# Shaping a nanobody against the toxin RelE

A phenylalanine stands on a β-strand of the addiction module toxin RelE from Bacteroidota, among leucine, isoleucine and valine side chains and close to a loop bearing serine and threonine. This patch was the binding site for a 117-residue nanobody, which a script altered step by step, always starting from the best design so far. Every structure and outcome described here was computed, with no laboratory measurement.

Target sequence: MVIITKTTIEKYARRHTVAAEPLNTWYATAKAADWGHFPDVRNTFKSADYVGNNRIVFNIKGNDFRLIALVLFSTRTMFILWFGTHAEYDKINKLVGAKNIEYED

Starting nanobody: QVQLVESGGGLVQAGGSLRLSCAASGIIFSDTMMAWYRQDPGKQRALVARILTDGDTKYDDSVKGRFTISRDNAKNTVHLQMNSLKPEDTAVYYCNAVDYRRPEEYWGQGTQVTVSS

Here is the predicted structure of the unmutated complex.
Amino acid sequence: MVIITKTTIEKYARRHTVAAEPLNTWYATAKAADWGHFPDVRNTFKSADYVGNNRIVFNIKGNDFRLIALVLFSTRTMFILWFGTHAEYDKINKLVGAKNIEYED
Amino acid sequence: QVQLVESGGGLVQAGGSLRLSCAASGIIFSDTMMAWYRQDPGKQRALVARILTDGDTKYDDSVKGRFTISRDNAKNTVHLQMNSLKPEDTAVYYCNAVDYRRPEEYWGQGTQVTVSS
Repeated sequence: MVIITKTTIEKYARRHTVAAEPLNTWYATAKAADWGHFPDVRNTFKSADYVGNNRIVFNIKGNDFRLIALVLFSTRTMFILWFGTHAEYDKINKLVGAKNIEYED
Repeated sequence: QVQLVESGGGLVQAGGSLRLSCAASGIIFSDTMMAWYRQDPGKQRALVARILTDGDTKYDDSVKGRFTISRDNAKNTVHLQMNSLKPEDTAVYYCNAVDYRRPEEYWGQGTQVTVSS
């Protein structure tokens, strides 16, 4: 997949140092993947969850962190929308909804 | 309004060459990934070649060494140089753009490439 962008992943890794290695592993795996539809994502990441509006939620470092991406399957591209702890995800998902999180440049 | 306009398609004999061009408007071209896709009758679009904002390229294995993607940021254009054309290269070719500032994909109308034996 083309991931927009690695700089965003590096920023999250610096902000959450305990997640740095799991984030880098996730990035390398996702970059090497060729996902044409959501089942392909589940074959790579078993706990991946499609939440609507092209948004997919990934578990990072087991259940400790969540990463939200917008995936354009037709062009094999994905935009990193959000990263945080499980508790932060539950809060924003309740207030906004994971499917409604916007891309921030 | 984003517009992608393809040109340079047509009929060519096997072993010949074509150069496809795509003119982009309504985007910040320097922040945009560009690609060429092909569509065969009754099939889904497939990647032929892509070029990232930093000039990094990827090709489908079937076109490696024959096709070259390039971009001209000054003219807001992407090109596909198609050499050593085969009948199997016959398809509609689409210009594609993904703007890194917004999660949207843009497509041209397509240009027909026909390779006769």

Residues are numbered sequentially along each chain, not by an antibody convention. In the starting model, the nanobody's Met33 (CDR1), Arg50 and Leu52 (CDR2) gathered around the target's Val2. Its CDR3 covered the target's Ile4, Leu70, Phe79 and Tyr103 and reached the Ser74–Thr75 loop, where the framework residues Tyr37 and Trp107 also rested. All changes refer to the nanobody.

## 1. L52R

What L52R produced was much weaker predicted binding. Leu52 had rested against the target's Val2, whereas the arginine variant could not be placed reliably on the target. A long, charged side chain was probably a poor partner for that small hydrocarbon group.

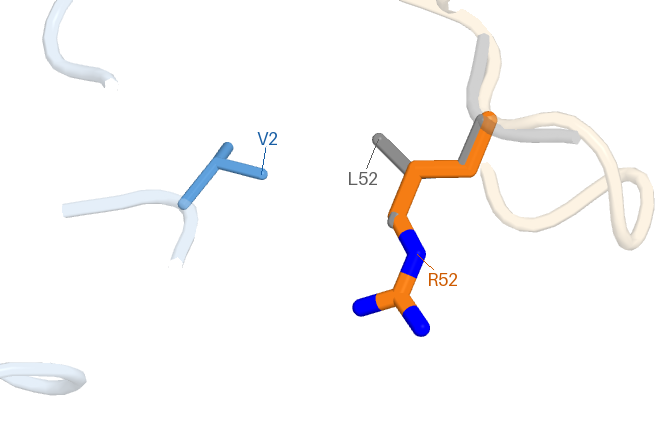
L52R near the target's Val2, overlaid on the earlier pose, with the old side chain gray, the new one orange and target residues blue. Dashes in these pictures mark polar contacts in a single prediction; the text goes by what most predictions agree on, which may be fewer bonds.

## 2. R50D + R102K + E104P

Benchmarked against the best design so far, R50D + R102K + E104P ranked far lower for predicted binding. Arg50 had leaned on the target's Val2, while Arg102 and Glu104 of CDR3 only grazed the site. No dependable complex emerged. Aspartate lacks arginine's long aliphatic stem and proline restricts the backbone, so either might have contributed.

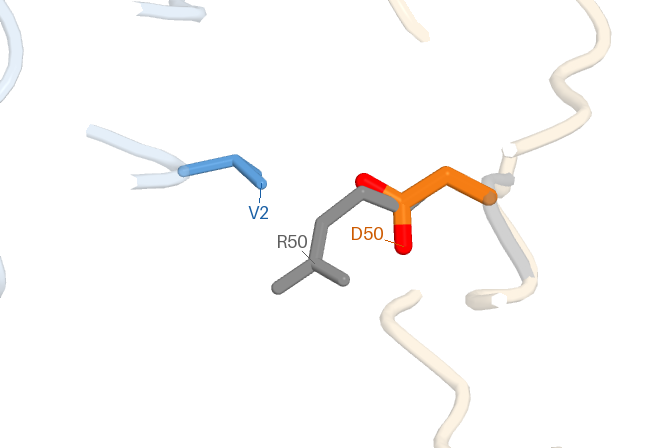
R50D beside the target's Val2, overlaid on the earlier pose.

## 3. R102I + P103Y + E104F

Calculations indicated that R102I + P103Y + E104F strongly disfavored complex formation. The nanobody's Pro103 had nestled against the target's Leu70, Phe79 and Tyr103, but the variant's placement was uncertain. Although this surface is hydrophobic, three consecutive bulky replacements may have distorted the loop that fitted it.

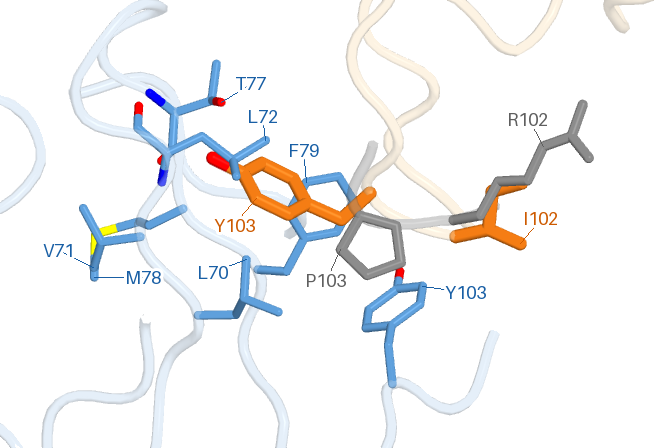
P103Y and R102I, overlaid on the earlier pose, near target residues including Leu70, Leu72, Phe79 and Tyr103.

## 4. R101Y + R102K

The outcome of R101Y + R102K was a large loss of predicted binding. Arg101 had lain against the target's Asp105, and Arg102 had brushed its Phe79 and Tyr103. Tyrosine removed a positive charge beside an acid, while lysine kept its neighbor's charge in a different shape. With no trustworthy model of the complex, their effects could not be separated.

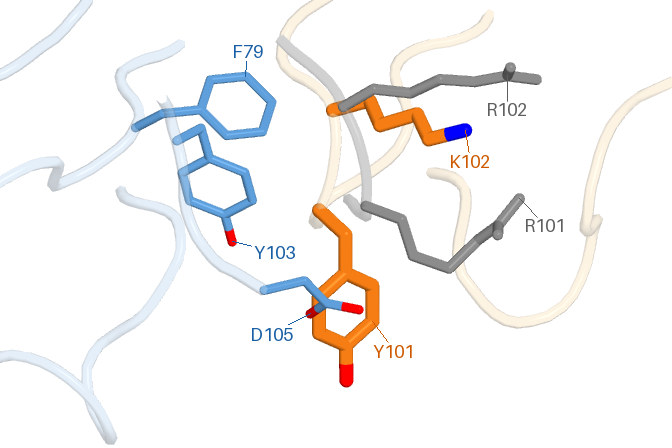
R101Y and R102K, overlaid on the earlier pose, with the target's Phe79, Tyr103 and Asp105.

## 5. Y100I + P103F + E105S

Y100I + P103F + E105S produced far weaker predicted binding. Tyr100 had contacted the target's Ile4 and made a backbone hydrogen bond to its Tyr103, Pro103 had met the patch around Phe79, and Glu105 had hydrogen-bonded to the target's Ser74. Altering all these anchors left the binding geometry unresolved and no single cause identifiable.

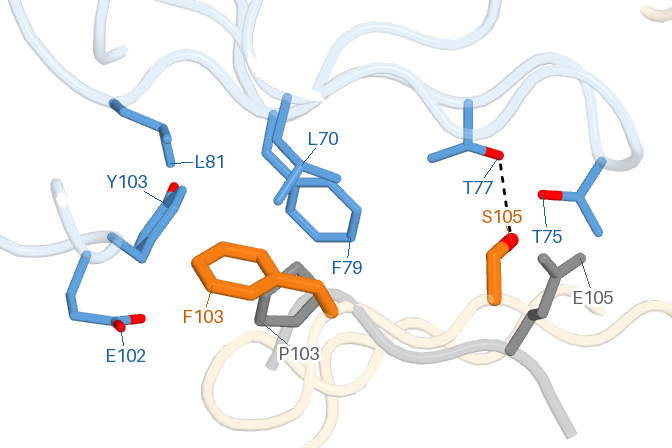
P103F and E105S with target residues including Leu70, Thr75, Phe79 and Tyr103.

## 6. R50L + Y100I + E105Q

Against the best design so far, R50L + Y100I + E105Q ranked much lower for predicted binding. Leucine and isoleucine were chemically plausible partners for the target's Val2 and Ile4, and glutamine could in principle still hydrogen-bond to its Ser74. Yet the variant found no convincing position, suggesting that broadly suitable chemistry was not enough.

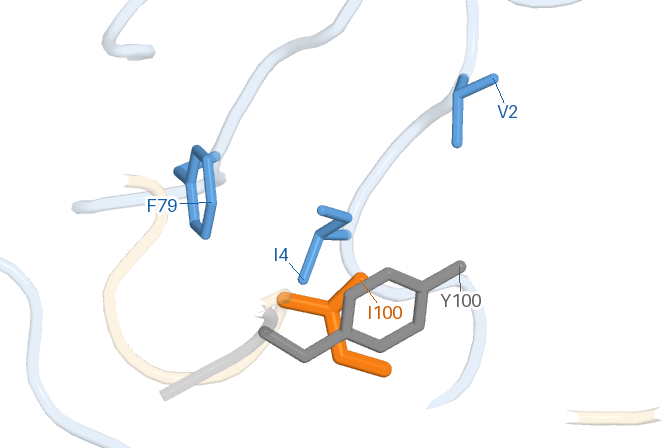
Y100I, overlaid on the earlier pose, with the target's Val2, Ile4 and Phe79.

## 7. Y100H

Calculations indicated that Y100H disfavored complex formation. This design isolated position 100, and its contacts could not be assigned reliably. Histidine keeps the backbone groups available for bonding to the target's Tyr103, so the likelier explanation was that its smaller, more polar ring covered the target's Ile4 less well.

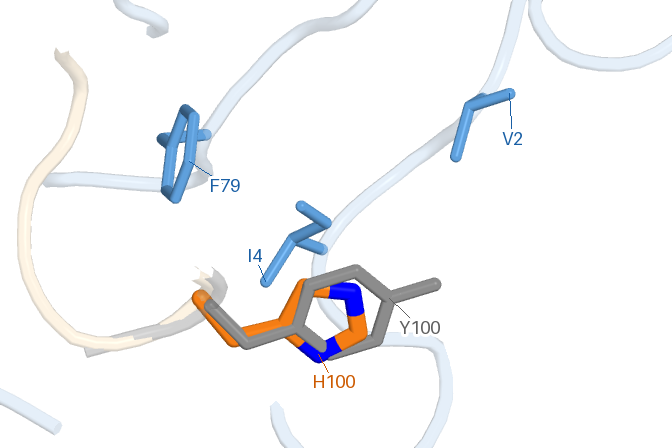
Y100H with the target's Val2, Ile4 and Phe79.

## 8. P103V

P103V resulted in a large loss of predicted binding. Valine is hydrophobic and similar in size to proline, yet the fit against the target's Leu70, Phe79 and Tyr103 gave way to an uncertain arrangement. Shape apparently mattered here: valine branches next to the backbone and may have suited neither the loop nor the surface.

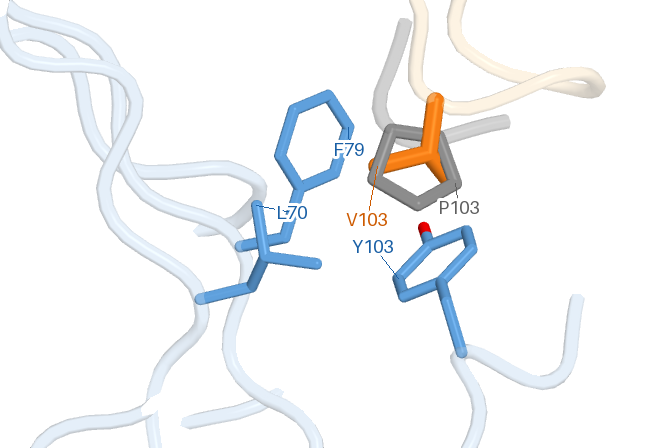
P103V with the target's Leu70, Phe79 and Tyr103.

## 9. R102L

What R102L produced was much weaker predicted binding, with no well-defined complex. Arg102 had only skimmed the target's Phe79 and Tyr103, so its contacts did not explain the result. Every design replacing it had fared badly, hinting at a role in loop conformation or charge balance.

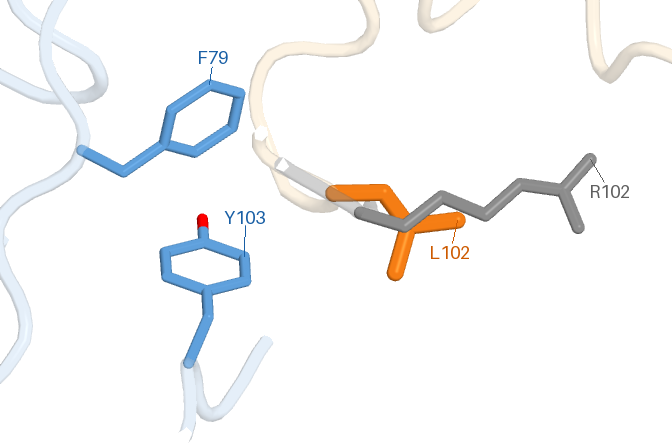
R102L, overlaid on the earlier pose, beside the target's Phe79 and Tyr103.

## 10. D99F + Y100V

Compared with the best design so far, D99F + Y100V ranked far lower for predicted binding. Asp99 of CDR3 had been at the fringe of the target's Phe79, and Tyr100 against its Ile4. No credible complex showed the new phenylalanine compensating for the lost tyrosine ring, though either change could have been responsible.

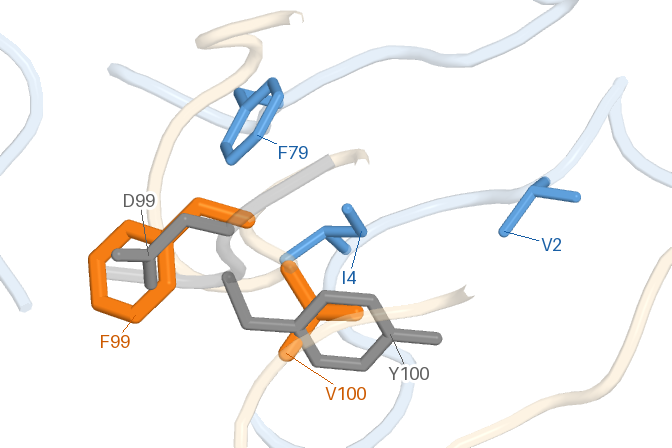
Y100V and D99F, overlaid on the earlier pose, with the target's Val2, Ile4 and Phe79.

## 11. D99W

Calculations indicated that D99W disfavored complex formation. Tryptophan, like aspartate, made only glancing contact with the target's Phe79, so its large ring added little. The nanobody's Arg101 gained a salt bridge to the target's Asp105, and the contacts therefore did not account for the decline. Aspartate may have helped organize CDR3.

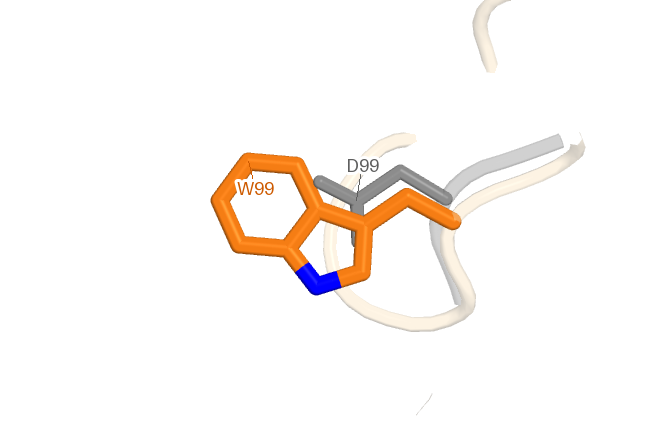
D99W, with no target residue close enough to be drawn.

## 12. D56E

The outcome of D56E was a gain in predicted binding. Asp56 of CDR2 had made no steady target contact, whereas glutamate, one methylene longer, just reached the target's Lys31. Attraction between opposite charges was a plausible reason, although the contact was marginal. This became the best design so far, and Glu56 was carried forward.

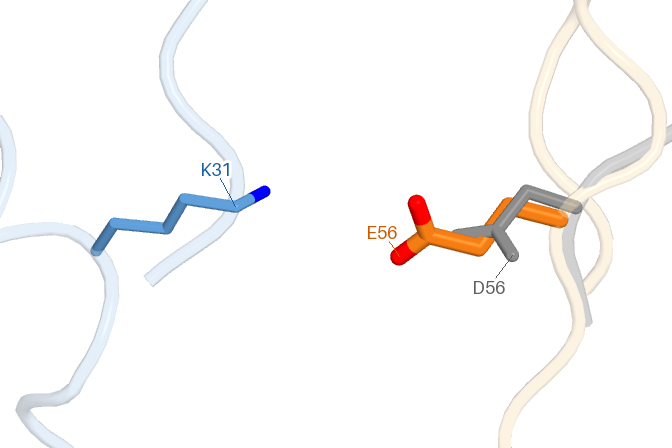
D56E with the target's Lys31.

## 13. Y100D + R101L + E105P

Y100D + R101L + E105P produced far weaker predicted binding and no reliable binding geometry. The changes put a charge where tyrosine had met the target's Ile4, removed the arginine near its Asp105, and eliminated the side chain that bonded to its Ser74. Each was a plausible mismatch, but none was isolated.

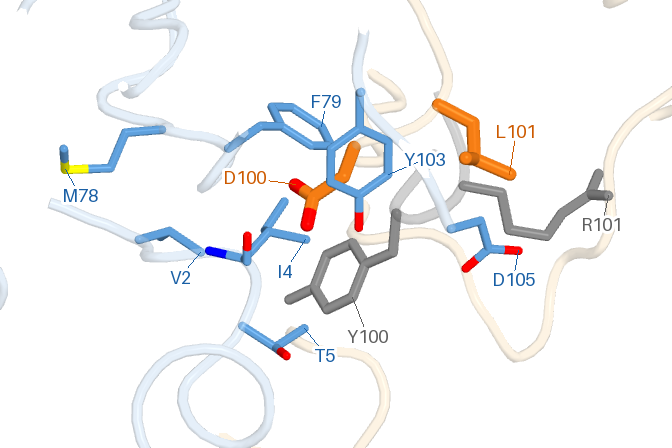
Y100D and R101L, overlaid on the earlier pose, with target residues including Ile4, Phe79, Tyr103 and Asp105.

## 14. T32S + M33Y + P103M

Benchmarked against the best design so far, T32S + M33Y + P103M ranked higher for predicted binding. Position 32 stayed clear of the target. Tyr33 retained methionine's contact with the target's Val2, added contact with Thr77, and hydrogen-bonded to Thr77 and the Thr75 backbone. A ring tipped with a hydroxyl seemed well suited to this boundary between nonpolar and polar surface.

Met103 kept the target's Leu70 and Phe79 and reached Leu81 instead of Tyr103, perhaps because its flexible, unbranched chain could follow the surface where valine and aromatic rings could not. Meanwhile Leu52 drew away from the target's Val2, and Tyr100 lost its backbone hydrogen bond. The gain could not be credited to one change, and all three were carried forward.

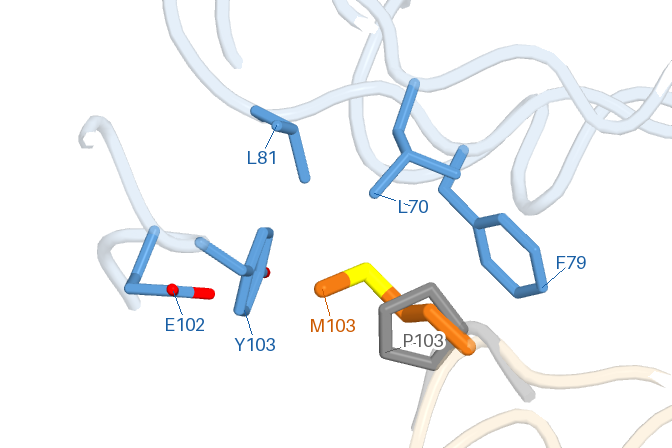
P103M with the target's Leu70, Phe79, Leu81, Glu102 and Tyr103.

## 15. Y33R + D99L + E105N

Calculations indicated that Y33R + D99L + E105N strongly disfavored complex formation. Tyr33 and Glu105 had both hydrogen-bonded to the target's stretch from Ser74 to Thr77, while Asp99 was peripheral. Arginine and asparagine can also form hydrogen bonds, but perhaps not with the required geometry; the model was too uncertain to tell.

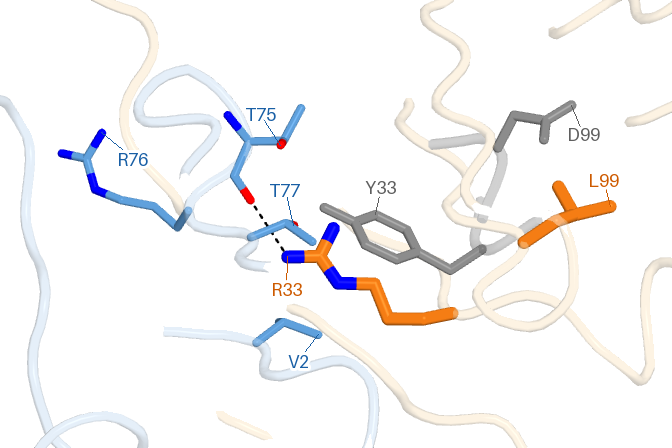
Y33R and D99L with the target's Val2, Thr75, Arg76 and Thr77.

## 16. E104R + E105D

E104R + E105D resulted in a gain in predicted binding. Arg104, like the glutamate before it, only grazed the target's Leu72. The nanobody's shorter Asp105 gave up a hydrogen bond to the target's Thr75 but still rested against it, kept the bond to Ser74 and added contact with Leu72.

Elsewhere, Tyr100 regained its backbone bond to the target's Tyr103, which Met103 now touched as well. CDR3 may thus have seated better as a whole, whether through the shorter acid or the charge reversal. Both changes were carried forward.

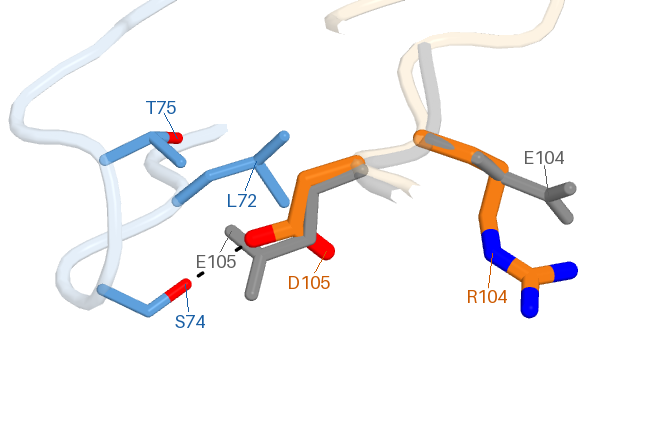
E105D and E104R with the target's Leu72, Ser74 and Thr75.

## 17. M103P + R104K + D105E

What M103P + R104K + D105E produced was weaker predicted binding. Restoring proline forfeited the target's Leu81, and Val98 of CDR3 lost contact with the target's Thr75. Lys104 remained peripheral. Glu105 recovered its hydrogen bond to Thr75, and Leu52 and Arg101 again met the target's Val2 and Asp105, respectively. These additions apparently did not offset the losses, consistent with a preference for methionine at 103, aspartate at 105, or both.

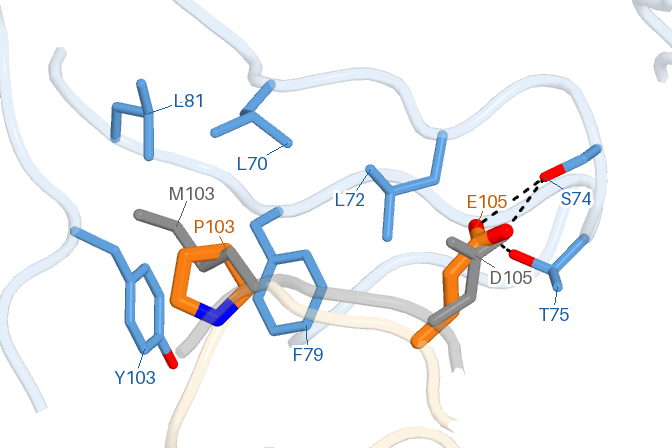
M103P and D105E with target residues including Leu70, Ser74, Thr75, Phe79 and Leu81.

## 18. Y33W + L52F

Relative to the best design so far, Y33W + L52F ranked far lower for predicted binding and could not be positioned with confidence. Tryptophan lacked the hydroxyl that tyrosine offered to the target's Thr75 and Thr77. Leu52 had been only just in reach of the target's Val2, and enlarging both side chains may have crowded that corner.

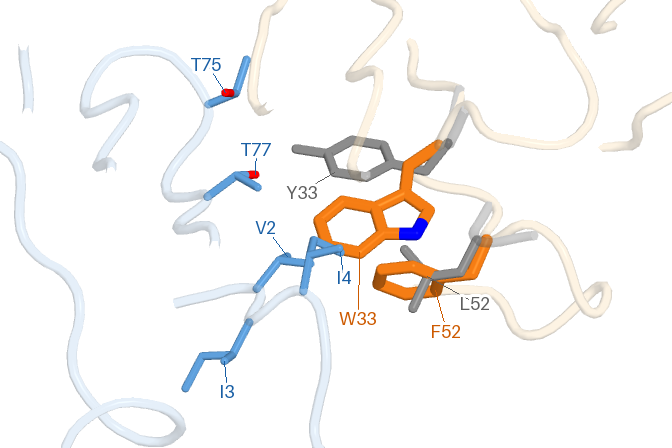
Y33W and L52F, overlaid on the earlier pose, with target residues including Val2, Thr75 and Thr77.

## 19. R50D + Y100F + D105N

Calculations indicated that R50D + Y100F + D105N strongly disfavored complex formation. The changes shortened and reversed the charge of the side chain on the target's Val2, removed a hydroxyl from the ring on its Ile4, and neutralized the acid bonded to its Ser74. No clear complex formed in the model, so the two conservative changes could not be judged apart from R50D.

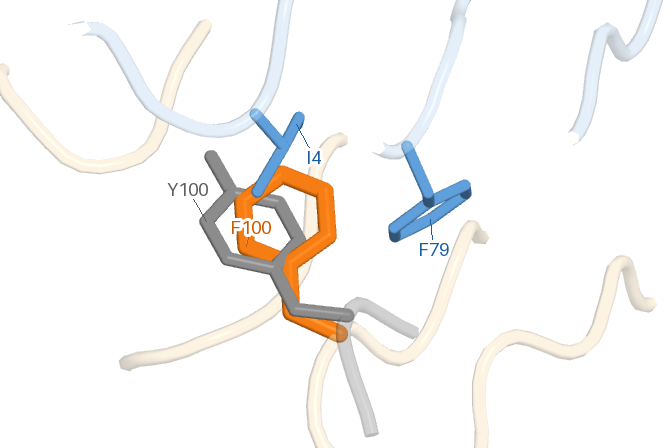
Y100F with the target's Ile4 and Phe79.

## What the target wants from a binder

The best design overall was design 16, carrying T32S + M33Y + D56E + P103M + E104R + E105D. Its interface was modelled with confidence, and its predicted binding was far better than that of the starting nanobody.

Final nanobody: QVQLVESGGGLVQAGGSLRLSCAASGIIFSDSYMAWYRQDPGKQRALVARILTDGETKYDDSVKGRFTISRDNAKNTVHLQMNSLKPEDTAVYYCNAVDYRRMRDYWGQGTQVTVSS

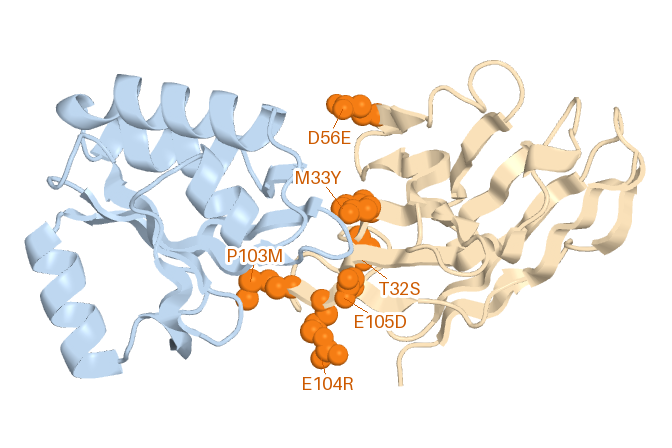
The final complex, with the target pale blue, the nanobody pale orange and the side chains that differ from the start as orange spheres.

The predictions favored closely fitted nonpolar side chains over the target's strands: methionine at nanobody position 103 against Leu70, Phe79, Leu81 and Tyr103, valine at 98 against Phe79 and Thr75, and tyrosine at 100 against Ile4. Along the target's polar edge, they favored tyrosine at 33, spanning Val2 and the threonines, and a short acid at 105, bonded to Ser74. Arg50 and Trp107 of the nanobody completed the interface at the target's Val2 and Thr75, and glutamate at 56 helped from the margin.

Single changes argued against arginine at 52, tryptophan at 99, histidine at 100, leucine at 102 and valine at 103. Combined changes cautioned, less decisively, against replacing Arg50 or Tyr33, placing an aromatic ring at 103, or removing the acid at 105. Above all, the predictions discouraged adding hydrophobic bulk without regard to shape, even at positions that scarcely met the target.